The target is a DUF7793 domain-containing protein from an unclassified Marinomonas.

Target sequence: MFLDDLPFGLFMEIEPNIMEVIINEGVQISRQQIEQMEQGLLQKYQDHPYSLLINRKNAYSHEHDALSRVAELKNVEAMAIIAYTDATAIAAKMHLLYSNNIQIFTDKASALNWLKQNQ

Starting nanobody, numbered sequentially along the chain: QVQLVESGGGLVQAGDSLRLSCAASGRTFSNYAMGWFRQALGKEREFVAVIRSSPVRTYYTDSVKGRFTISRDNAKNTVYLQMNSLKPEDTAVYYCARKDGSGLLGILNEEKYDYWGQGTQVTVSS

Backbone model:
Amino acid sequence: MFLDDLPFGLFMEIEPNIMEVIINEGVQISRQQIEQMEQGLLQKYQDHPYSLLINRKNAYSHEHDALSRVAELKNVEAMAIIAYTDATAIAAKMHLLYSNNIQIFTDKASALNWLKQNQ
Amino acid sequence: QVQLVESGGGLVQAGDSLRLSCAASGRTFSNYAMGWFRQALGKEREFVAVIRSSPVRTYYTDSVKGRFTISRDNAKNTVYLQMNSLKPEDTAVYYCARKDGSGLLGILNEEKYDYWGQGTQVTVSS
């Protein structure tokens, strides 16, 4: 599964081993879509660790079992989530219930700097 | 199929040191983070330490920082836990575990570890 074939979001490697993810407006992410994303990430990075920069430019949500599936992603080193409003920041904190090494930011530069330090 | 075998446990006095070893079978050992967990009688199993290669990174639970050191020898497919300044509170069965990959997301979650050893008993008397 190639990341470019996934219709629910944009996937761009913005630094070596750091993938930016922008989910489309109005998507409700399913467990299956997280599994499809994982297949594409593993195809690109194989056994090498990589980090995710989740840029919440658009409003989207998770099905119940999709949120826990994000925490199960293989070979992820760290995950930075950019939330531009207080409401989206509060919603993003649900990821913290499922894993360590996830952090929430209000701007991309801070998120990227933190991810580089976790490499 | 991967097998993990711990050794080096025993009975020691408070203040003593002990080194645990975990021998892993199989190939590609270096592609996986390796961890130690422990379970005291009547308690839930808890995370102790984890190590990854390339680059080497380690993480420790707070109660052992400065006293325990995790290390690995990829040529020998072995991970170690050097335990210094042991306390009665360190008494537990110690388990070696292999994480599901090279990333450090979810290191506290036992479900992220796909193979476990049988455990080795460490008993620290006062």

All structures and shifts in binding described here come from computation, not measurement.

## Trial 1

Does the Ser102Pro variant hold onto the target as well as the starting nanobody?

No, it is predicted to hold on less well. Neither version of this CDR3 loop yields a reliable model of the complex, so no contacts explain the drop. The starting design remains the parent sequence.

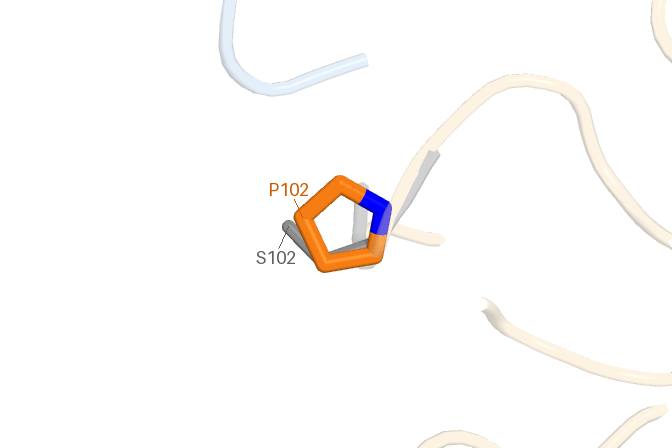
Ser102Pro with no target residue near enough to draw; close-ups show old side chains in gray, new ones in orange and target residues in blue. These views use one predicted model apiece and draw its polar contacts as dashes; the text counts only contacts that most of the models share.

## Trial 2

Should I prioritize Leu105Glu when choosing which binders to make?

No, predicted binding falls, and the change is dropped. It replaces a hydrophobic CDR3 side chain with a charged one, but both placements on the target are too uncertain to reveal a cause.

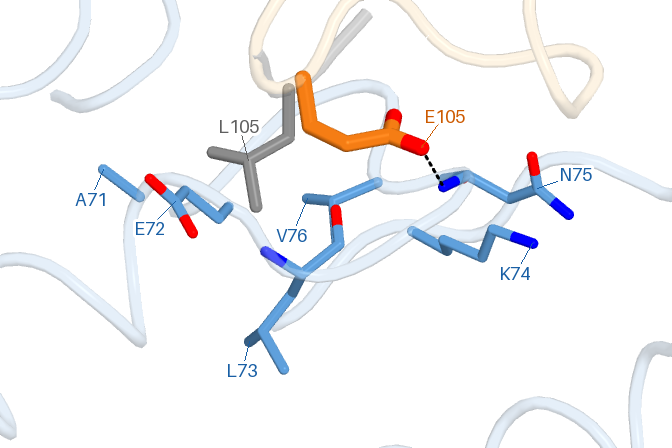
Leu105Glu beside target residues Ala71 through Val76, with the old binder overlaid on the new pose.

## Trial 3

Does Leu104Ala improve binding to the target?

Yes, the predicted gain is large, and this variant becomes the parent sequence. A well-defined complex now appears, in which the main chain of CDR3's Ala104 hydrogen-bonds to Val76 and Glu77 in a target loop. Because these bonds need no side chain, a small residue probably helps by letting CDR3 come close, where leucine would be in the way.

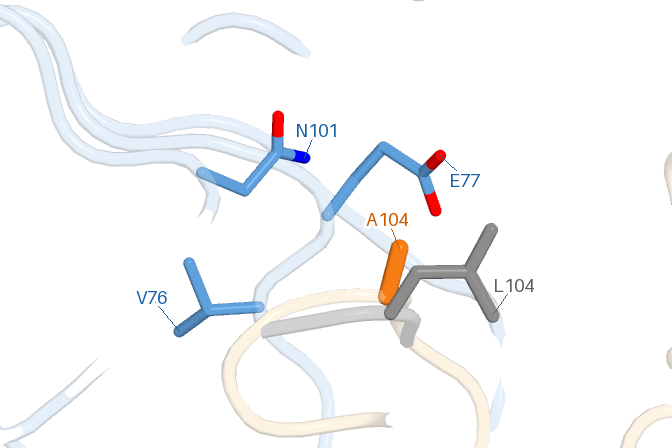
Leu104Ala with target Val76, Glu77 and Asn101.

## Trial 4

Is it true that Ile107Tyr + Leu108Glu would impair recognition of the target?

No, recognition is expected to improve, and both CDR3 changes join the parent sequence. Tyr107 keeps isoleucine's main-chain hydrogen bond to target Asn100 and adds packing against Asn100 and Asn101. Leu108 only grazed Asn100, whereas Glu108 rests against it and bonds to it through its own backbone. More polar side chains may suit this asparagine-bearing loop, though neither change can be credited alone.

Elsewhere, binder Asn31 gains contact with target Asp47, and binder Arg52 with Pro49. Binder Asp100 loses its packing on target Lys74, and binder Lys112 its bond to Leu73.

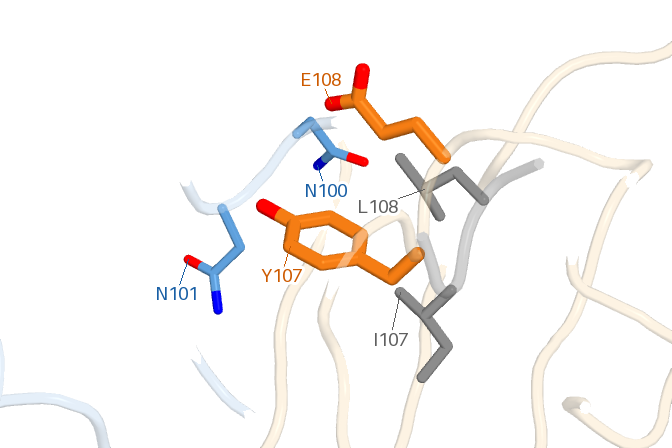
Ile107Tyr + Leu108Glu with target Asn100 and Asn101.

## Trial 5

What does Leu105Lys + Asn109Gly do to binding?

It sharply weakens predicted binding, and the pair is discarded. In the parent's CDR3, Leu105 lies against target Val76, Met79 and Ile102 and pairs its backbone with Val76 and Glu77, while Asn109 hydrogen-bonds to the main chain of target Tyr98. The variant has no dependable placement. Lysine would bring a charge to a hydrophobic patch, and glycine has no side chain to reach Tyr98, so either could be responsible.

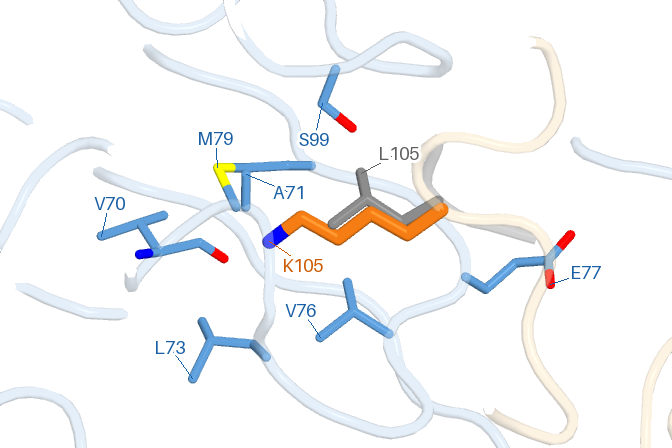
Leu105Lys laid onto the parent's pose, with target residues including Val76, Glu77 and Met79.

## Trial 6

Does the Gly106Asp variant still hold onto the target as well as before?

No, its modelled hold is far weaker, so the parent sequence stands. Gly106 in CDR3 makes main-chain hydrogen bonds to target Ser99 and Asn100, and with aspartate the complex is no longer well defined. Such a close approach probably leaves little room for a side chain, or needs a backbone shape that glycine adopts most easily.

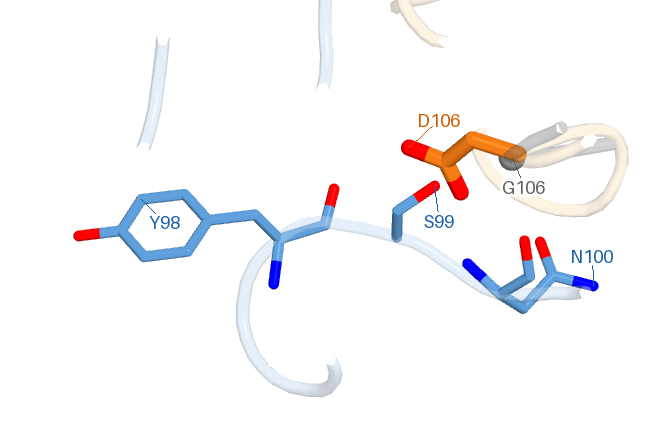
Gly106Asp laid onto the parent's pose, with target Tyr98, Ser99 and Asn100.

## Trial 7

Should I prioritize Pro55Ser + Gly101Glu when choosing which binders to make?

No, predicted binding falls steeply, and neither change is kept. Pro55 in CDR2 has no lasting contact with the target, and Gly101 in CDR3 only brushes target Asn75, yet the variant cannot be placed reliably. The contacts do not explain this. Proline and glycine both influence loop shape, so either replacement might distort the binding surface.

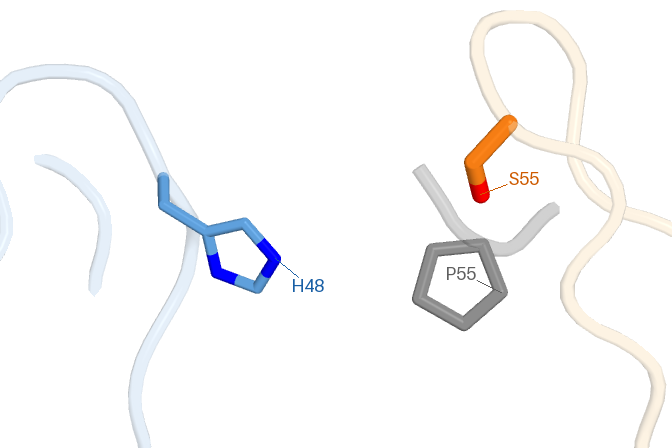
Pro55Ser with target His48.

## Trial 8

Does Asn31Lys + Ser102Val improve binding to the target?

No, it makes predicted binding worse, and the pair is set aside. In CDR1, Lys31 trades asparagine's hydrogen bond to target Asp47 for a salt bridge. In CDR3, Val102 packs against target Asp47, His48, Pro49 and Asn75 and keeps its main-chain bond to Asn75, but lacks the hydroxyl that bonded to Asn75 and the Asp47 backbone.

Binder Leu105 gains packing on target Asn101, while binder Tyr59 loses contact with that residue and binder Ser54 loses its bond to His48. The added packing and charge pairing apparently fail to repay the lost hydrogen bonds. A need for serine's hydroxyl would also fit the earlier proline result, though valine is not tested alone.

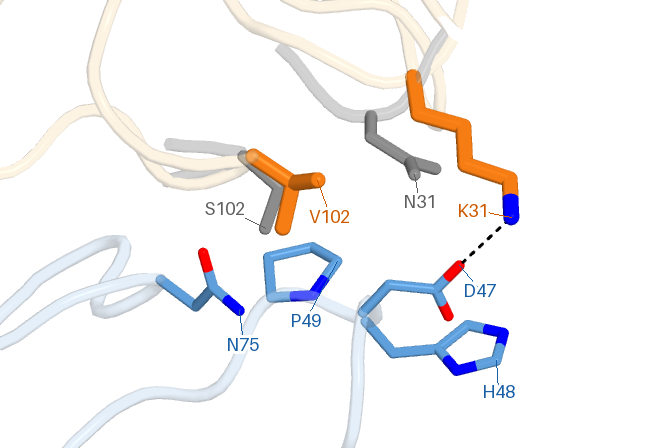
Asn31Lys + Ser102Val with target Asp47, His48, Pro49 and Asn75.

## Trial 9

Is it true that Leu105Thr would impair recognition of the target?

Yes, predicted recognition suffers greatly, and Leu105 stays. Leucine's contacts with target Val76, Glu77, Met79 and Ile102 give way to an uncertain placement. Threonine is shorter and more polar, and probably cannot cover the hydrophobic patch. Together with the glutamate and lysine variants, this suggests that the position needs a sizeable nonpolar side chain.

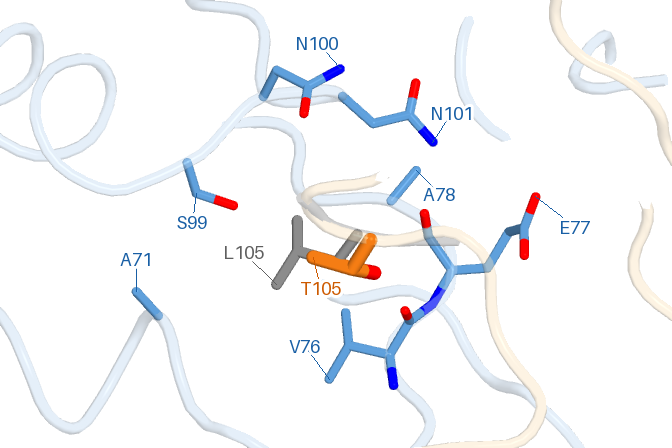
Leu105Thr laid onto the parent's pose, with target residues including Val76, Glu77 and Asn101.

## Trial 10

What does Thr58Tyr + Gly106Asp do to binding?

It weakens computed binding severely, and the parent sequence is retained. Thr58 in CDR2 makes no consistent contact, while Gly106 bonds to target Ser99 and Asn100. The variant again lacks a trustworthy model. Gly106Asp alone is enough for a large predicted loss, so all this shows about Tyr58 is that it offers no rescue.

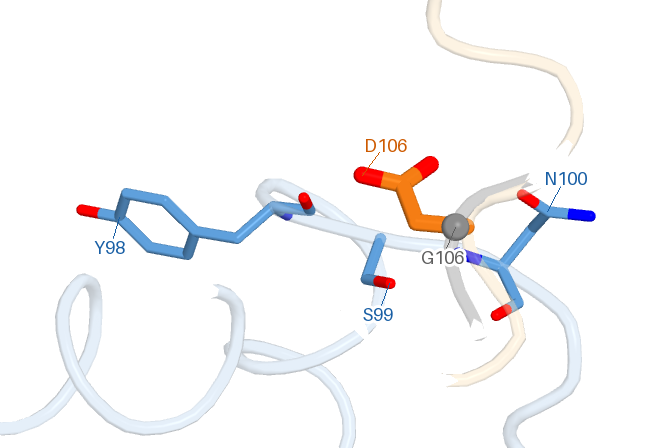
Gly106Asp laid onto the parent's pose, with target Tyr98, Ser99 and Asn100.

## Trial 11

Does the Asn31Gly + Arg52Leu variant still hold onto the target as well as before?

No, it is expected to hold on less well, and it is not carried forward. Gly31 gives up asparagine's hydrogen bond and packing with target Asp47. In CDR2, Arg52 lay against target Pro49 and formed a salt bridge with Glu77, which Leu52 merely skims.

Binder Ser54 and Tyr59 also lose their contacts with His48 and Asn101, respectively, although binder Gly106 and Glu108 gain bonds to Asn100. Removing partners for two acidic target residues plausibly explains the decline, but their shares cannot be separated.

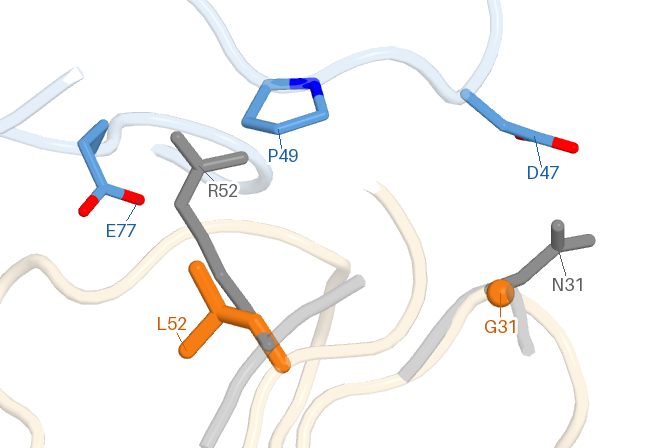
Asn31Gly + Arg52Leu with target Asp47, Pro49 and Glu77.

## Trial 12

Should I prioritize Lys112Arg when choosing which binders to make?

Yes, predicted binding rises, and Arg112 enters the parent sequence. Lysine at this CDR3 position hydrogen-bonded to the backbone of Ala71, in a target helix. Arginine keeps that bond, adds one to the backbone of Leu73 and packs against Glu72. Its broad guanidinium group probably bridges the two carbonyls more readily while preserving the positive charge.

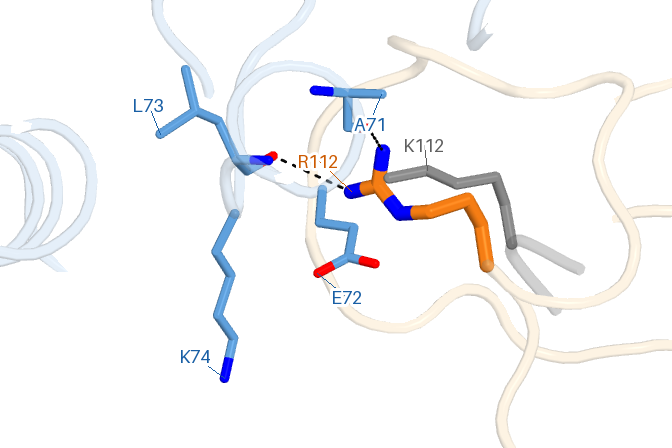
Lys112Arg with target Ala71, Glu72, Leu73 and Lys74.

## Trial 13

Does Val56Pro + Glu111Ser improve binding to the target?

Yes, modelled binding improves, and both changes pass into the parent sequence. Neither position 56 in CDR2 nor 111 in CDR3 touches the target consistently, before or after. Instead, binder Arg52 gains a hydrogen bond to the backbone of target Gln119, and binder Arg57 gains one to Asn118. Proline may steady CDR2, or losing glutamate may ease repulsion from nearby acidic residues, but the trial isolates neither effect.

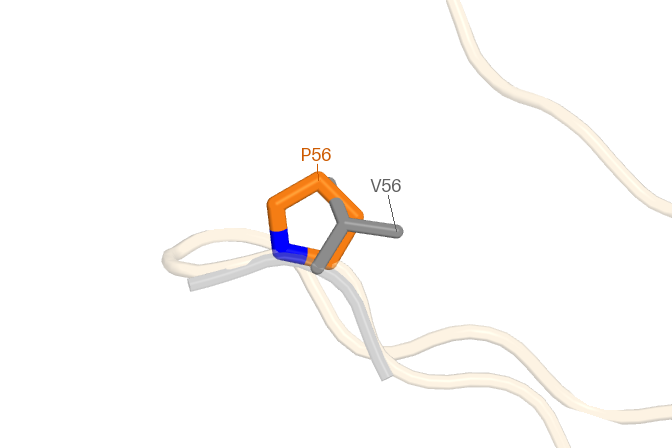
Val56Pro, with no target residue near enough to draw.

## Trial 14

Is it true that Asp100Glu + Ala104Leu would impair recognition of the target?

Yes, the predicted impairment is large, and both CDR3 changes are rejected. Binder Asp100 has only slight contact with target Lys74, whereas Ala104 makes main-chain bonds to Val76 and Glu77. The variant loses its well-defined placement. Restored leucine bulk is the likelier cause, since it reverses the gain of trial 3, though Glu100 may contribute.

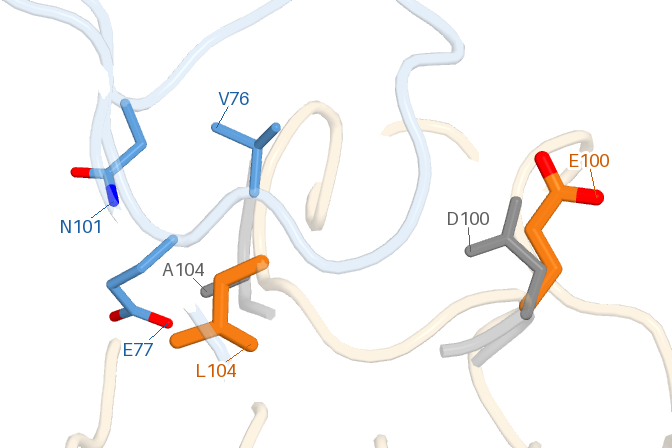
Asp100Glu + Ala104Leu laid onto the parent's pose, with target Val76, Glu77 and Asn101.

## Trial 15

What does Arg57Glu do to binding?

It greatly weakens predicted binding, so Arg57 stays. This CDR2 arginine hydrogen-bonds to the backbone of target Gln117 and both bonds to and packs against Asn118, at the end of a helix. With glutamate, no convincing complex remains. The shorter, negative side chain cannot donate those bonds and may be repelled by target Glu77.

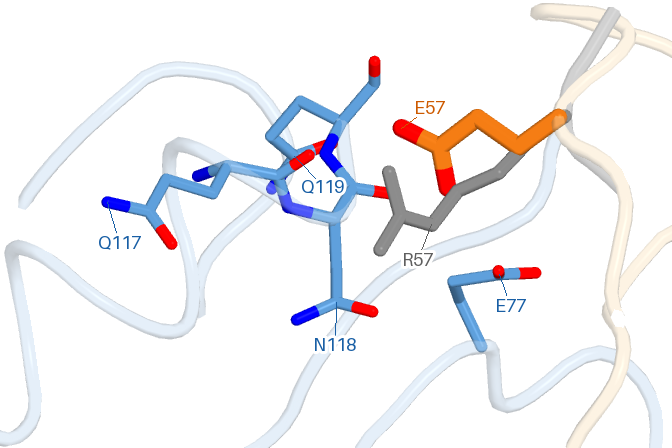
Arg57Glu laid onto the parent's pose, with target Glu77, Gln117, Asn118 and Gln119.

## What the predictions favor

The best design comes from trial 13 and is predicted to bind far better than the start. It carries Val56Pro + Leu104Ala + Ile107Tyr + Leu108Glu + Glu111Ser + Lys112Arg.

Final sequence: QVQLVESGGGLVQAGDSLRLSCAASGRTFSNYAMGWFRQALGKEREFVAVIRSSPPRTYYTDSVKGRFTISRDNAKNTVYLQMNSLKPEDTAVYYCARKDGSGALGYENESRYDYWGQGTQVTVSS

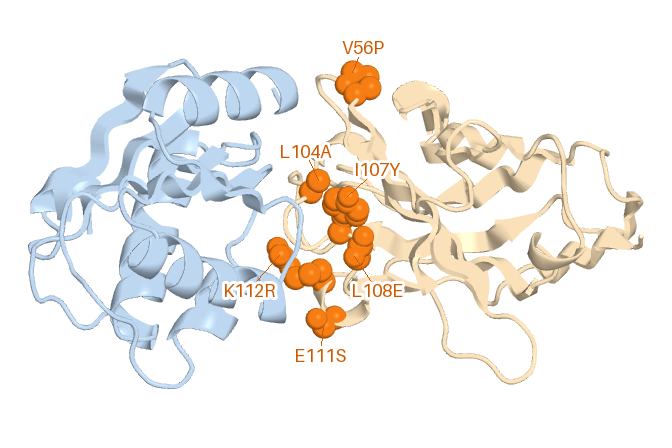
The whole final complex, with the target in pale blue, the binder in pale orange and side chains that differ from the start as orange spheres.

The predictions favor a CDR3 whose main chain fits closely against target Val76, Glu77, Ser99 and Asn100. In the binder, that calls for a small residue at 104, hydrophobic leucine at 105 and glycine at 106. Tyr107 and Glu108 are favored as a pair beside target Asn100 and Asn101, as are Pro56 and Ser111 away from direct contact.

Around this core, the models prefer hydrogen-bonding side chains. Binder Arg112 reaches the backbone of target Ala71 and Leu73, and binder Arg57 engages Gln117 and Asn118. On less direct evidence, keep binder Arg52 and Tyr59 facing Glu77, Asn31 and Ser102 facing Asp47, and Asn109 facing Tyr98.

The predictions argue against bulk at binder position 104, polar or charged residues at 105, aspartate at 106 and glutamate at 57. They also advise caution in replacing Pro55 and Gly101 together, or in trading hydrogen bonds for extra packing.